# Tuning a minibinder against RpfC

The target is the sensory/regulatory protein RpfC from Bacteroidota.

Target sequence: MKATTPARLKRVLLIDDNEIDNFINERIITSTNFSEECTVKTSADAAVDYLKGVGSNTEVLPQLIFLDLNMPGKDGFAFLEIFNTLEKGIRDFCRVVVLSSSISPEDINRASAHPNVIKYLNKPLAEKYLEAIEL

Starting binder sequence: HLTPAAQRLLDQFLQFQQRFKAGKGGDRALLRRFVRRFAGFMKRQARRRFPDPGVVRRYNRAVDRAHDAFMRAIQ

The predicted pose of the binder on its target:
Amino acid sequence: MKATTPARLKRVLLIDDNEIDNFINERIITSTNFSEECTVKTSADAAVDYLKGVGSNTEVLPQLIFLDLNMPGKDGFAFLEIFNTLEKGIRDFCRVVVLSSSISPEDINRASAHPNVIKYLNKPLAEKYLEAIEL
Amino acid sequence: HLTPAAQRLLDQFLQFQQRFKAGKGGDRALLRRFVRRFAGFMKRQARRRFPDPGVVRRYNRAVDRAHDAFMRAIQ
Repeated sequence: MKATTPARLKRVLLIDDNEIDNFINERIITSTNFSEECTVKTSADAAVDYLKGVGSNTEVLPQLIFLDLNMPGKDGFAFLEIFNTLEKGIRDFCRVVVLSSSISPEDINRASAHPNVIKYLNKPLAEKYLEAIEL
Repeated sequence: HLTPAAQRLLDQFLQFQQRFKAGKGGDRALLRRFVRRFAGFMKRQARRRFPDPGVVRRYNRAVDRAHDAFMRAIQ
């Protein structure tokens, strides 16, 4: 058990269908002590169910959501649209960082227009990206 | 002799190793444990993706060789 310094955050959520990216990104988040807990959901629907199950309980809500845009079925933009319909407590607490392989200006502009999206990052995640995130 | 798909999967493994080889300070025991877990995870990915057990065996040997070399390098 690593116990020297408290993590920056208590809880983050990774939303990405790619198991390799999730494994790597979870490792980066934990090894840099960015978050105590990292929950992984591999679809937009699973992530929505998770958030609805928590509700407005800020003690267990993720402070930050890392969201992939390119997922089968409901993509990351669909997740953001559904997110807008969730309880105010969820919407007021959770912030979103898009983590995507897309460099399309249209995708960047569309994602960045969402009020909860605080940053657009390209995969793969890097320690310097985490250092640059301000909450 | 890896198929193109197996080679792409191996390349992902090697890219990850290079990022950790870059010498970030930290707990070497923790690094070894995570890298070992990643090697196991990538072998499970190969088993899921490749129906030909010969392809899986060749992939796994390549992963093992790269993992062993990495572990010696970070000693």

All structures and binding effects below are computed predictions, and none has been tested by experiment.

## Trial 1: F34Y+R37Q

The starting design is our first reference. On its second helix, F34 rests against target R27, and R37 grazes target F23. Is F34Y+R37Q a predicted improvement or a regression?

Neither: it performs on par, so the reference stays. Y34 keeps the contact with target R27 and adds S31, while Q37 hydrogen-bonds to R27. These extra contacts bring no evident net benefit.

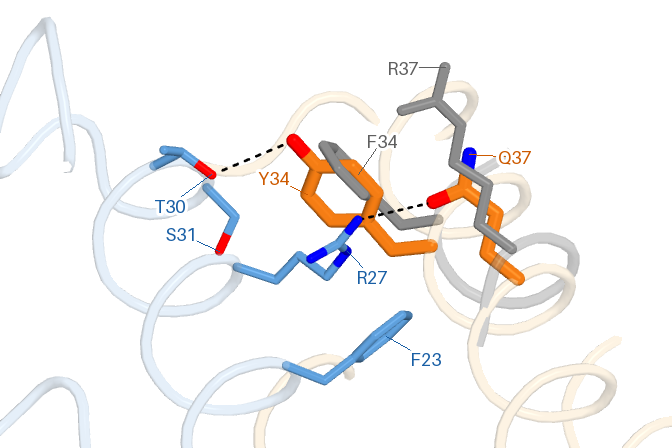
F34Y+R37Q near target F23, R27, T30 and S31, with old side chains in gray, new ones in orange and target residues in blue. These views use one predicted model apiece and draw its polar contacts as dashes; the description keeps to bonds found in a majority of the models.

## Trial 2: F20L+Q45E

Binder F20, on the first helix, leans on target R27. Q45, on the second, hydrogen-bonds to target E19 and touches I20. What happens to predicted binding with F20L+Q45E?

It gets weaker, and the pair is dropped. No reliable bound arrangement emerges. Placing a negative charge beside target E19 is a plausible cause, though this trial cannot separate the mutations.

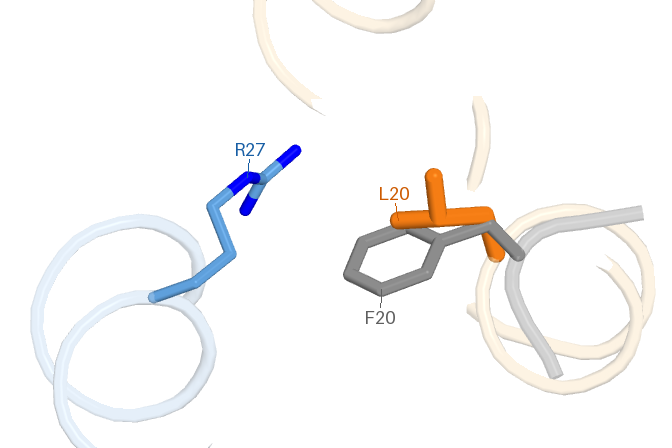
F20L beside target R27, overlaid on the reference pose.

## Trial 3: K24L

K24 sits in a binder loop and makes no lasting target contact. Is the K24L variant expected to hold on more tightly?

Seemingly not: its grip stays similar, and we keep lysine. Leucine finds no stable partner either. The binder shifts, bringing its F38 against target I20 but losing the hydrogen bond from its R19 to the backbone of target L125, changes that may offset each other.

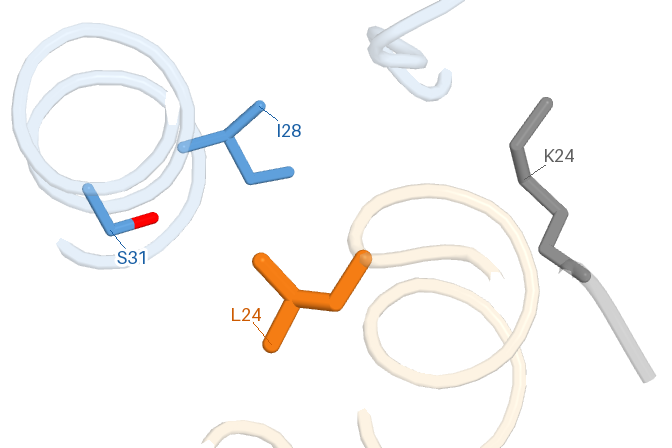
K24L near target I28 and S31, with the old binder overlaid on the new pose.

## Trial 4: F41E

On the binder's second helix, F41 lies against target E19, I20 and F23. Would F41E be expected to raise or lower binding?

Lower it, most likely, so F41 stays. The variant cannot be placed with confidence. Glutamate probably suits this spot poorly because it removes a ring from two hydrophobic neighbors and puts a negative charge near target E19.

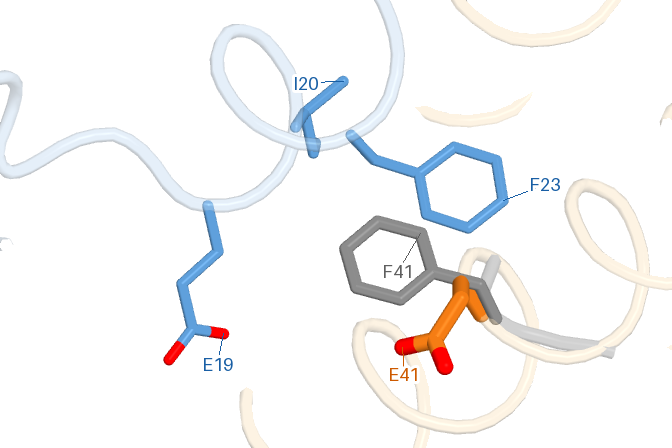
F41E with target E19, I20 and F23, overlaid on the reference pose.

## Trial 5: F16Q+R37W

Binder F16, on the first helix, contacts target I24, while binder R37 brushes target F23. How does F16Q+R37W look for predicted binding?

Poor: binding deteriorates, and neither mutation is kept. There is no dependable pose to inspect. A polar glutamine beside isoleucine could be responsible, as could the bulky tryptophan.

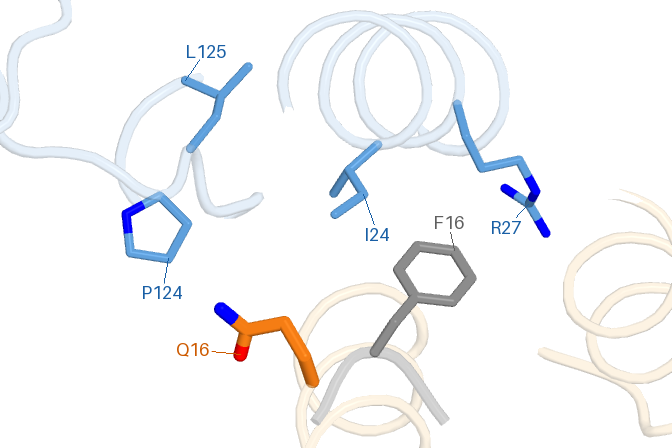
F16Q with target I24, R27, P124 and L125, overlaid on the reference pose.

## Trial 6: F38Y

F38, on the binder's second helix, nestles against target F23 and I24. Does F38Y improve on the reference's modeled binding, or fall behind?

It falls behind and is set aside. Its position on the target is uncertain, but tyrosine adds only a hydroxyl, which suggests that this hydrophobic patch tolerates extra polarity or bulk poorly.

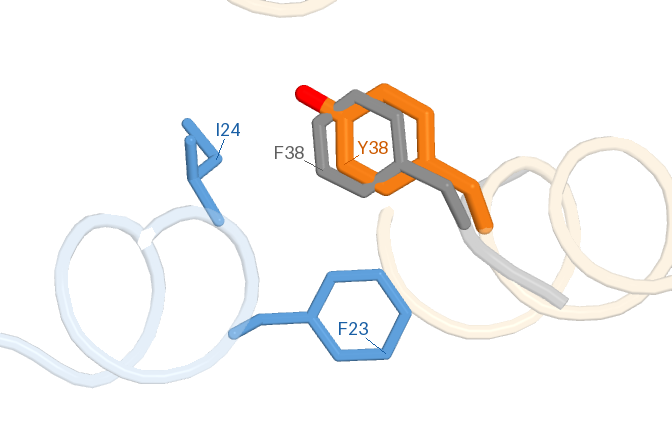
F38Y beside target F23 and I24, overlaid on the reference pose.

## Trial 7: F20Y

Binder F20 touches target R27. What happens to computed binding if we go with F20Y?

Nothing much, so the reference stands. Y20 has no persistent target contact, and the pose shifts. Binder Q12 meets target I20, binder R37 approaches the similarly charged target R27, and binder R19 loses its hydrogen bond to target L125. The original ring contact seems dispensable in this setting.

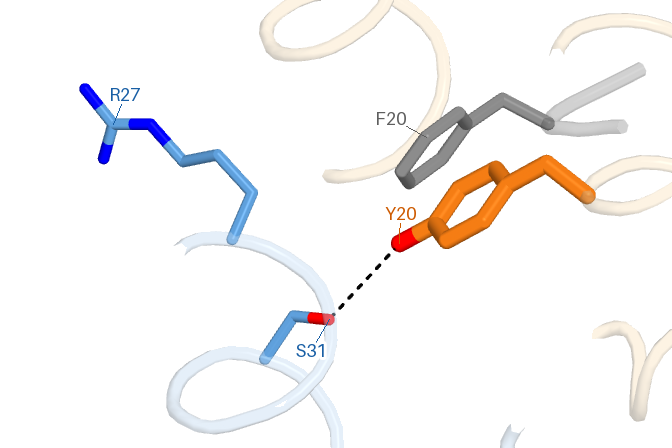
F20Y near target R27 and S31.

## Trial 8: K24N+F38N

Binder K24 has no regular partner, whereas F38 sits on target F23 and I24. Does K24N+F38N give a tighter predicted hold?

Apparently not: the grip loosens, and the pair is discarded. No convincing pose results. Replacing the hydrophobic ring with a small, polar asparagine is the likelier cause, although K24N may contribute.

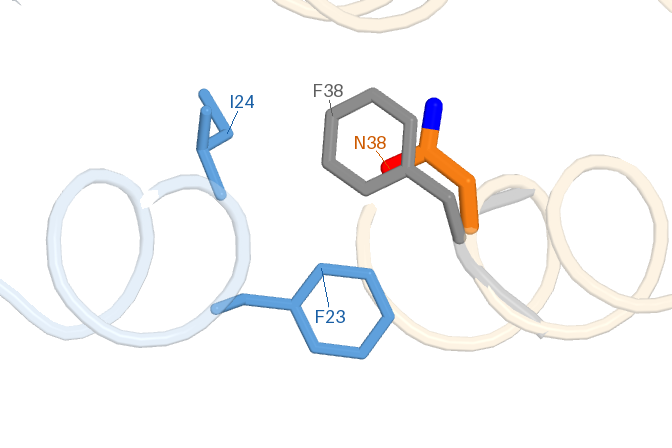
F38N beside target F23 and I24, overlaid on the reference pose.

## Trial 9: Q45E

Binder Q45 hydrogen-bonds to target E19 and rests on I20. Should we expect Q45E alone to raise or lower binding?

Most likely lower it, so glutamine stays. The variant has no well-defined pose. Glutamate is nearly the same shape, but it swaps a hydrogen-bond donor for a charge that probably repels target E19. This could account for trial 2 without any harm from F20L.

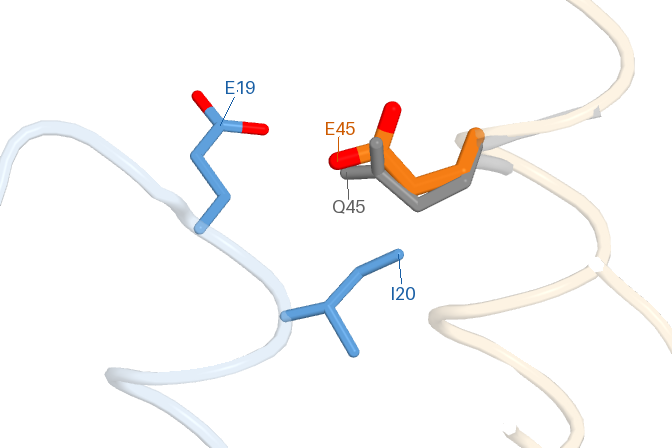
Q45E with target E19 and I20, overlaid on the reference pose.

## Trial 10: K24R+F34E

The binder's K24 still lacks a consistent contact, and its F34 lies against target R27. How does modeled binding look with K24R+F34E?

Promising: it improves, and this variant becomes the reference. E34 forms a salt bridge with target R27 and touches S31, while R24 just reaches target E127. The pose shifts, setting binder Q12 against target I20 and binder R37 against target R27 despite their like charges. The new salt bridge is an appealing explanation, but the gain belongs to the pair.

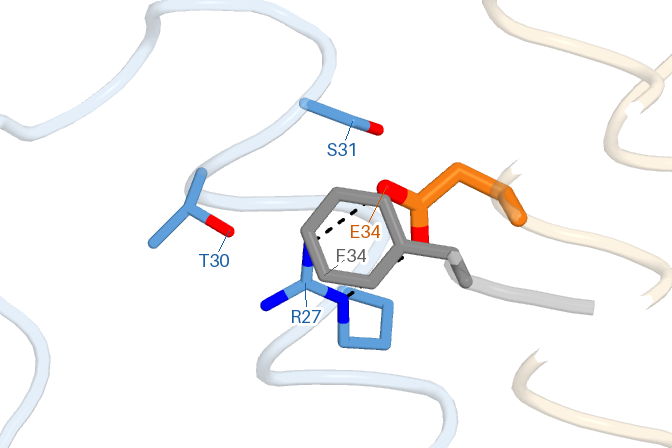
F34E with target R27, T30 and S31.

## Trial 11: F16G

Binder F16 presses against target I24, and F16G removes its side chain entirely. For predicted binding, is that an improvement or a regression?

A large improvement, and G16 is carried forward. Glycine only skims target I24, but binder R19 now lies against that residue, forms a salt bridge with target D21 and hydrogen-bonds to target N25. Glycine usually destabilizes helices, yet here removing the ring seems to make room for the arginine one turn away.

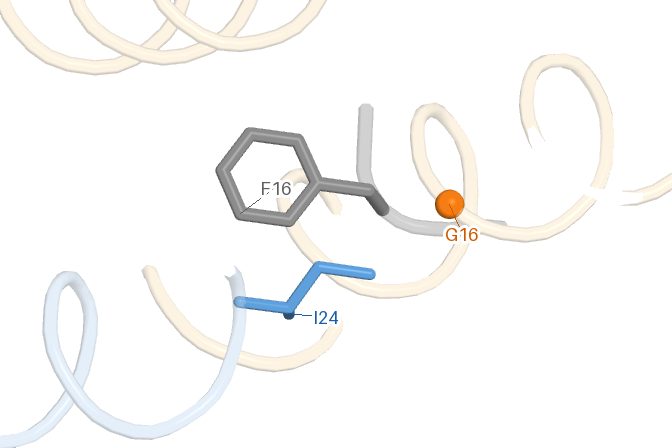
F16G beside target I24.

## Trial 12: F20W+A22T

Binder F20 now contacts target F23, I24 and R27. A22, also on the binder's first helix, has no steady partner. What does F20W+A22T do to predicted binding?

It becomes much weaker, and the reference holds. W20 retains target I24 and R27 but trades F23 for I28, while T22 grazes target A126. Tryptophan may be too large here, though the contacts alone do not explain so big a drop, and neither mutation is isolated.

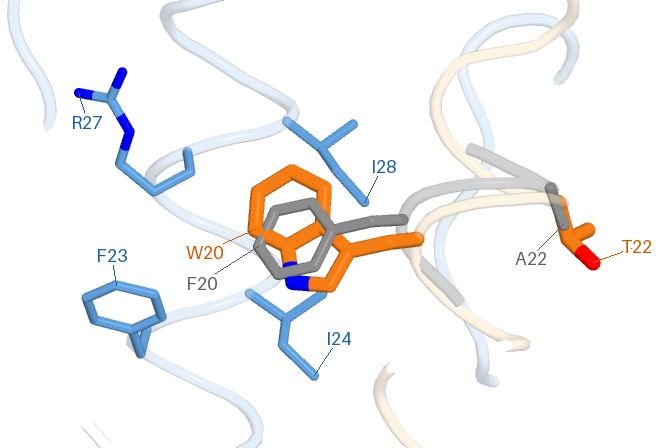
F20W+A22T with target F23, I24, R27 and I28.

## Trial 13: E34Y

Binder E34 lies along target R27 and forms a salt bridge with it. Is E34Y predicted to grip more tightly?

Seemingly not: its hold loosens, so E34 stays. Tyrosine touches target R27 and S31 but cannot pair charges. Together with trials 1 and 10, this suggests that an acid serves position 34 better than either aromatic ring.

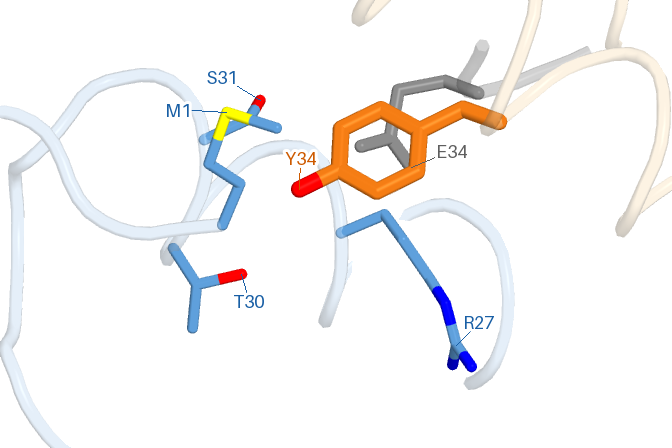
E34Y with target M1, R27, T30 and S31.

## Trial 14: F38E

Binder F38 now spans target I20, F23 and I24. Would F38E raise or lower expected binding?

Lower it sharply, in all likelihood, and the mutation is dropped. No trustworthy pose remains. Burying a charge among three hydrophobic side chains is probably costly, since none offers the positive partner that glutamate finds at binder position 34.

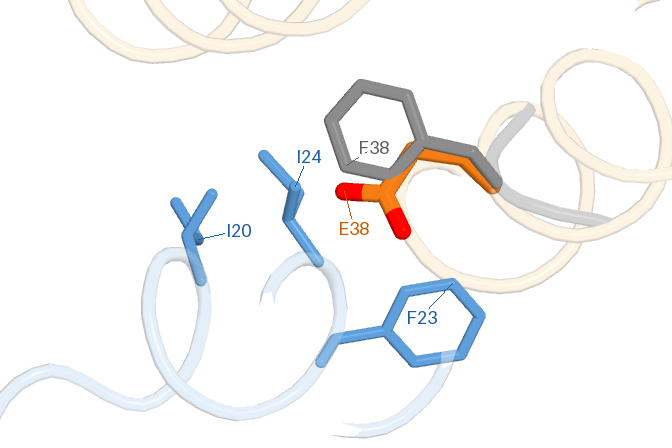
F38E with target I20, F23 and I24, overlaid on the reference pose.

## Trial 15: F38W

F38W puts a larger ring where binder F38 meets target I20, F23 and I24. How does that look for computed binding?

Unfavorable: binding declines, and F38 remains. Tryptophan touches the same three residues, and binder Q45 gains contact with target I20. However, two salt bridges disappear, from binder R19 to target D21 and from binder R24 to target E127. The added bulk may disturb the fit elsewhere.

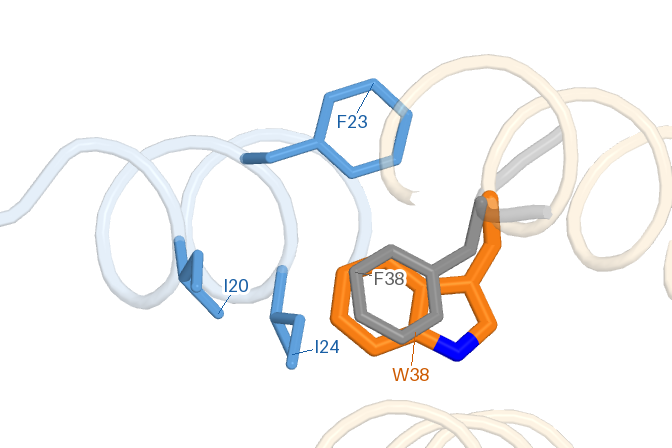
F38W with target I20, F23 and I24.

## Trial 16: R24L+R37L

In the reference, binder R24 forms a salt bridge with target E127, while binder R37 sits near the positive target R27. Is R24L+R37L predicted to be a step forward or back?

A large step forward, making this the new reference. L24 settles against target I28, and L37 lightly touches target F23 and R27. Binder E34 gains contact with target S31, though binder R19 loses its hydrogen bond to target N25.

Hydrophobic contact and reduced charge repulsion may together outweigh the lost salt bridge. Neither leucine can claim the credit alone, and context may matter, since L24 made little difference in trial 3.

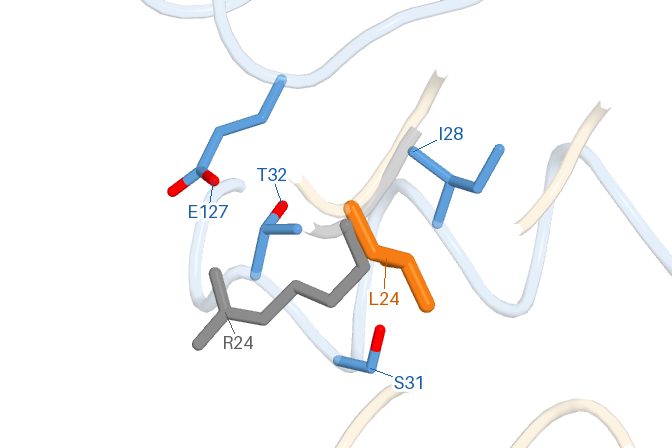
R24L with target I28, S31, T32 and E127.

## What RpfC wants from a binder

The best design overall carries F16G+K24L+F34E+R37L and is predicted to bind far better than the start.

Final sequence: HLTPAAQRLLDQFLQGQQRFKAGLGGDRALLRREVRLFAGFMKRQARRRFPDPGVVRRYNRAVDRAHDAFMRAIQ

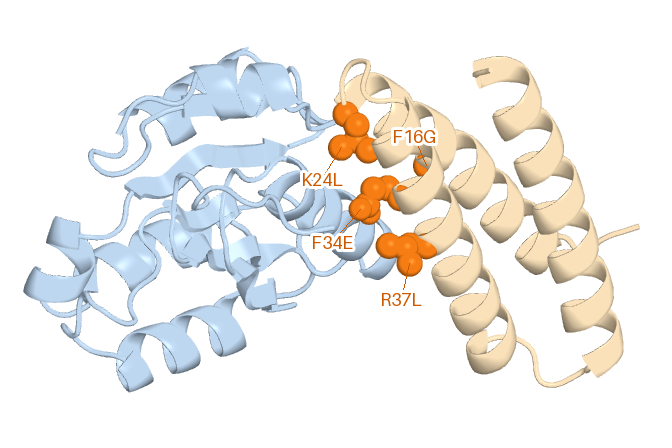
The final complex, with the target in pale blue, the binder in pale orange and side chains that differ from the start as orange spheres.

The predictions favor a hydrophobic center, with binder F20, F38, F41 and M42 together covering target I20, F23 and I24. At position 38, phenylalanine outperforms both larger rings and polar replacements. Position 20 accepts tyrosine in the starting design, whereas the later pair containing tryptophan fares badly.

Around that center, they favor complementary charges: binder E34 with target R27, binder R19 with target D21, and binder R48 and R49 with target E19. Glycine at binder position 16 appears to give R19 room, and leucines at 24 and 37 do well together.

The changes to avoid are acids at binder positions 38, 41 and 45, which face the hydrophobic patch or target E19, and extra bulk at position 38.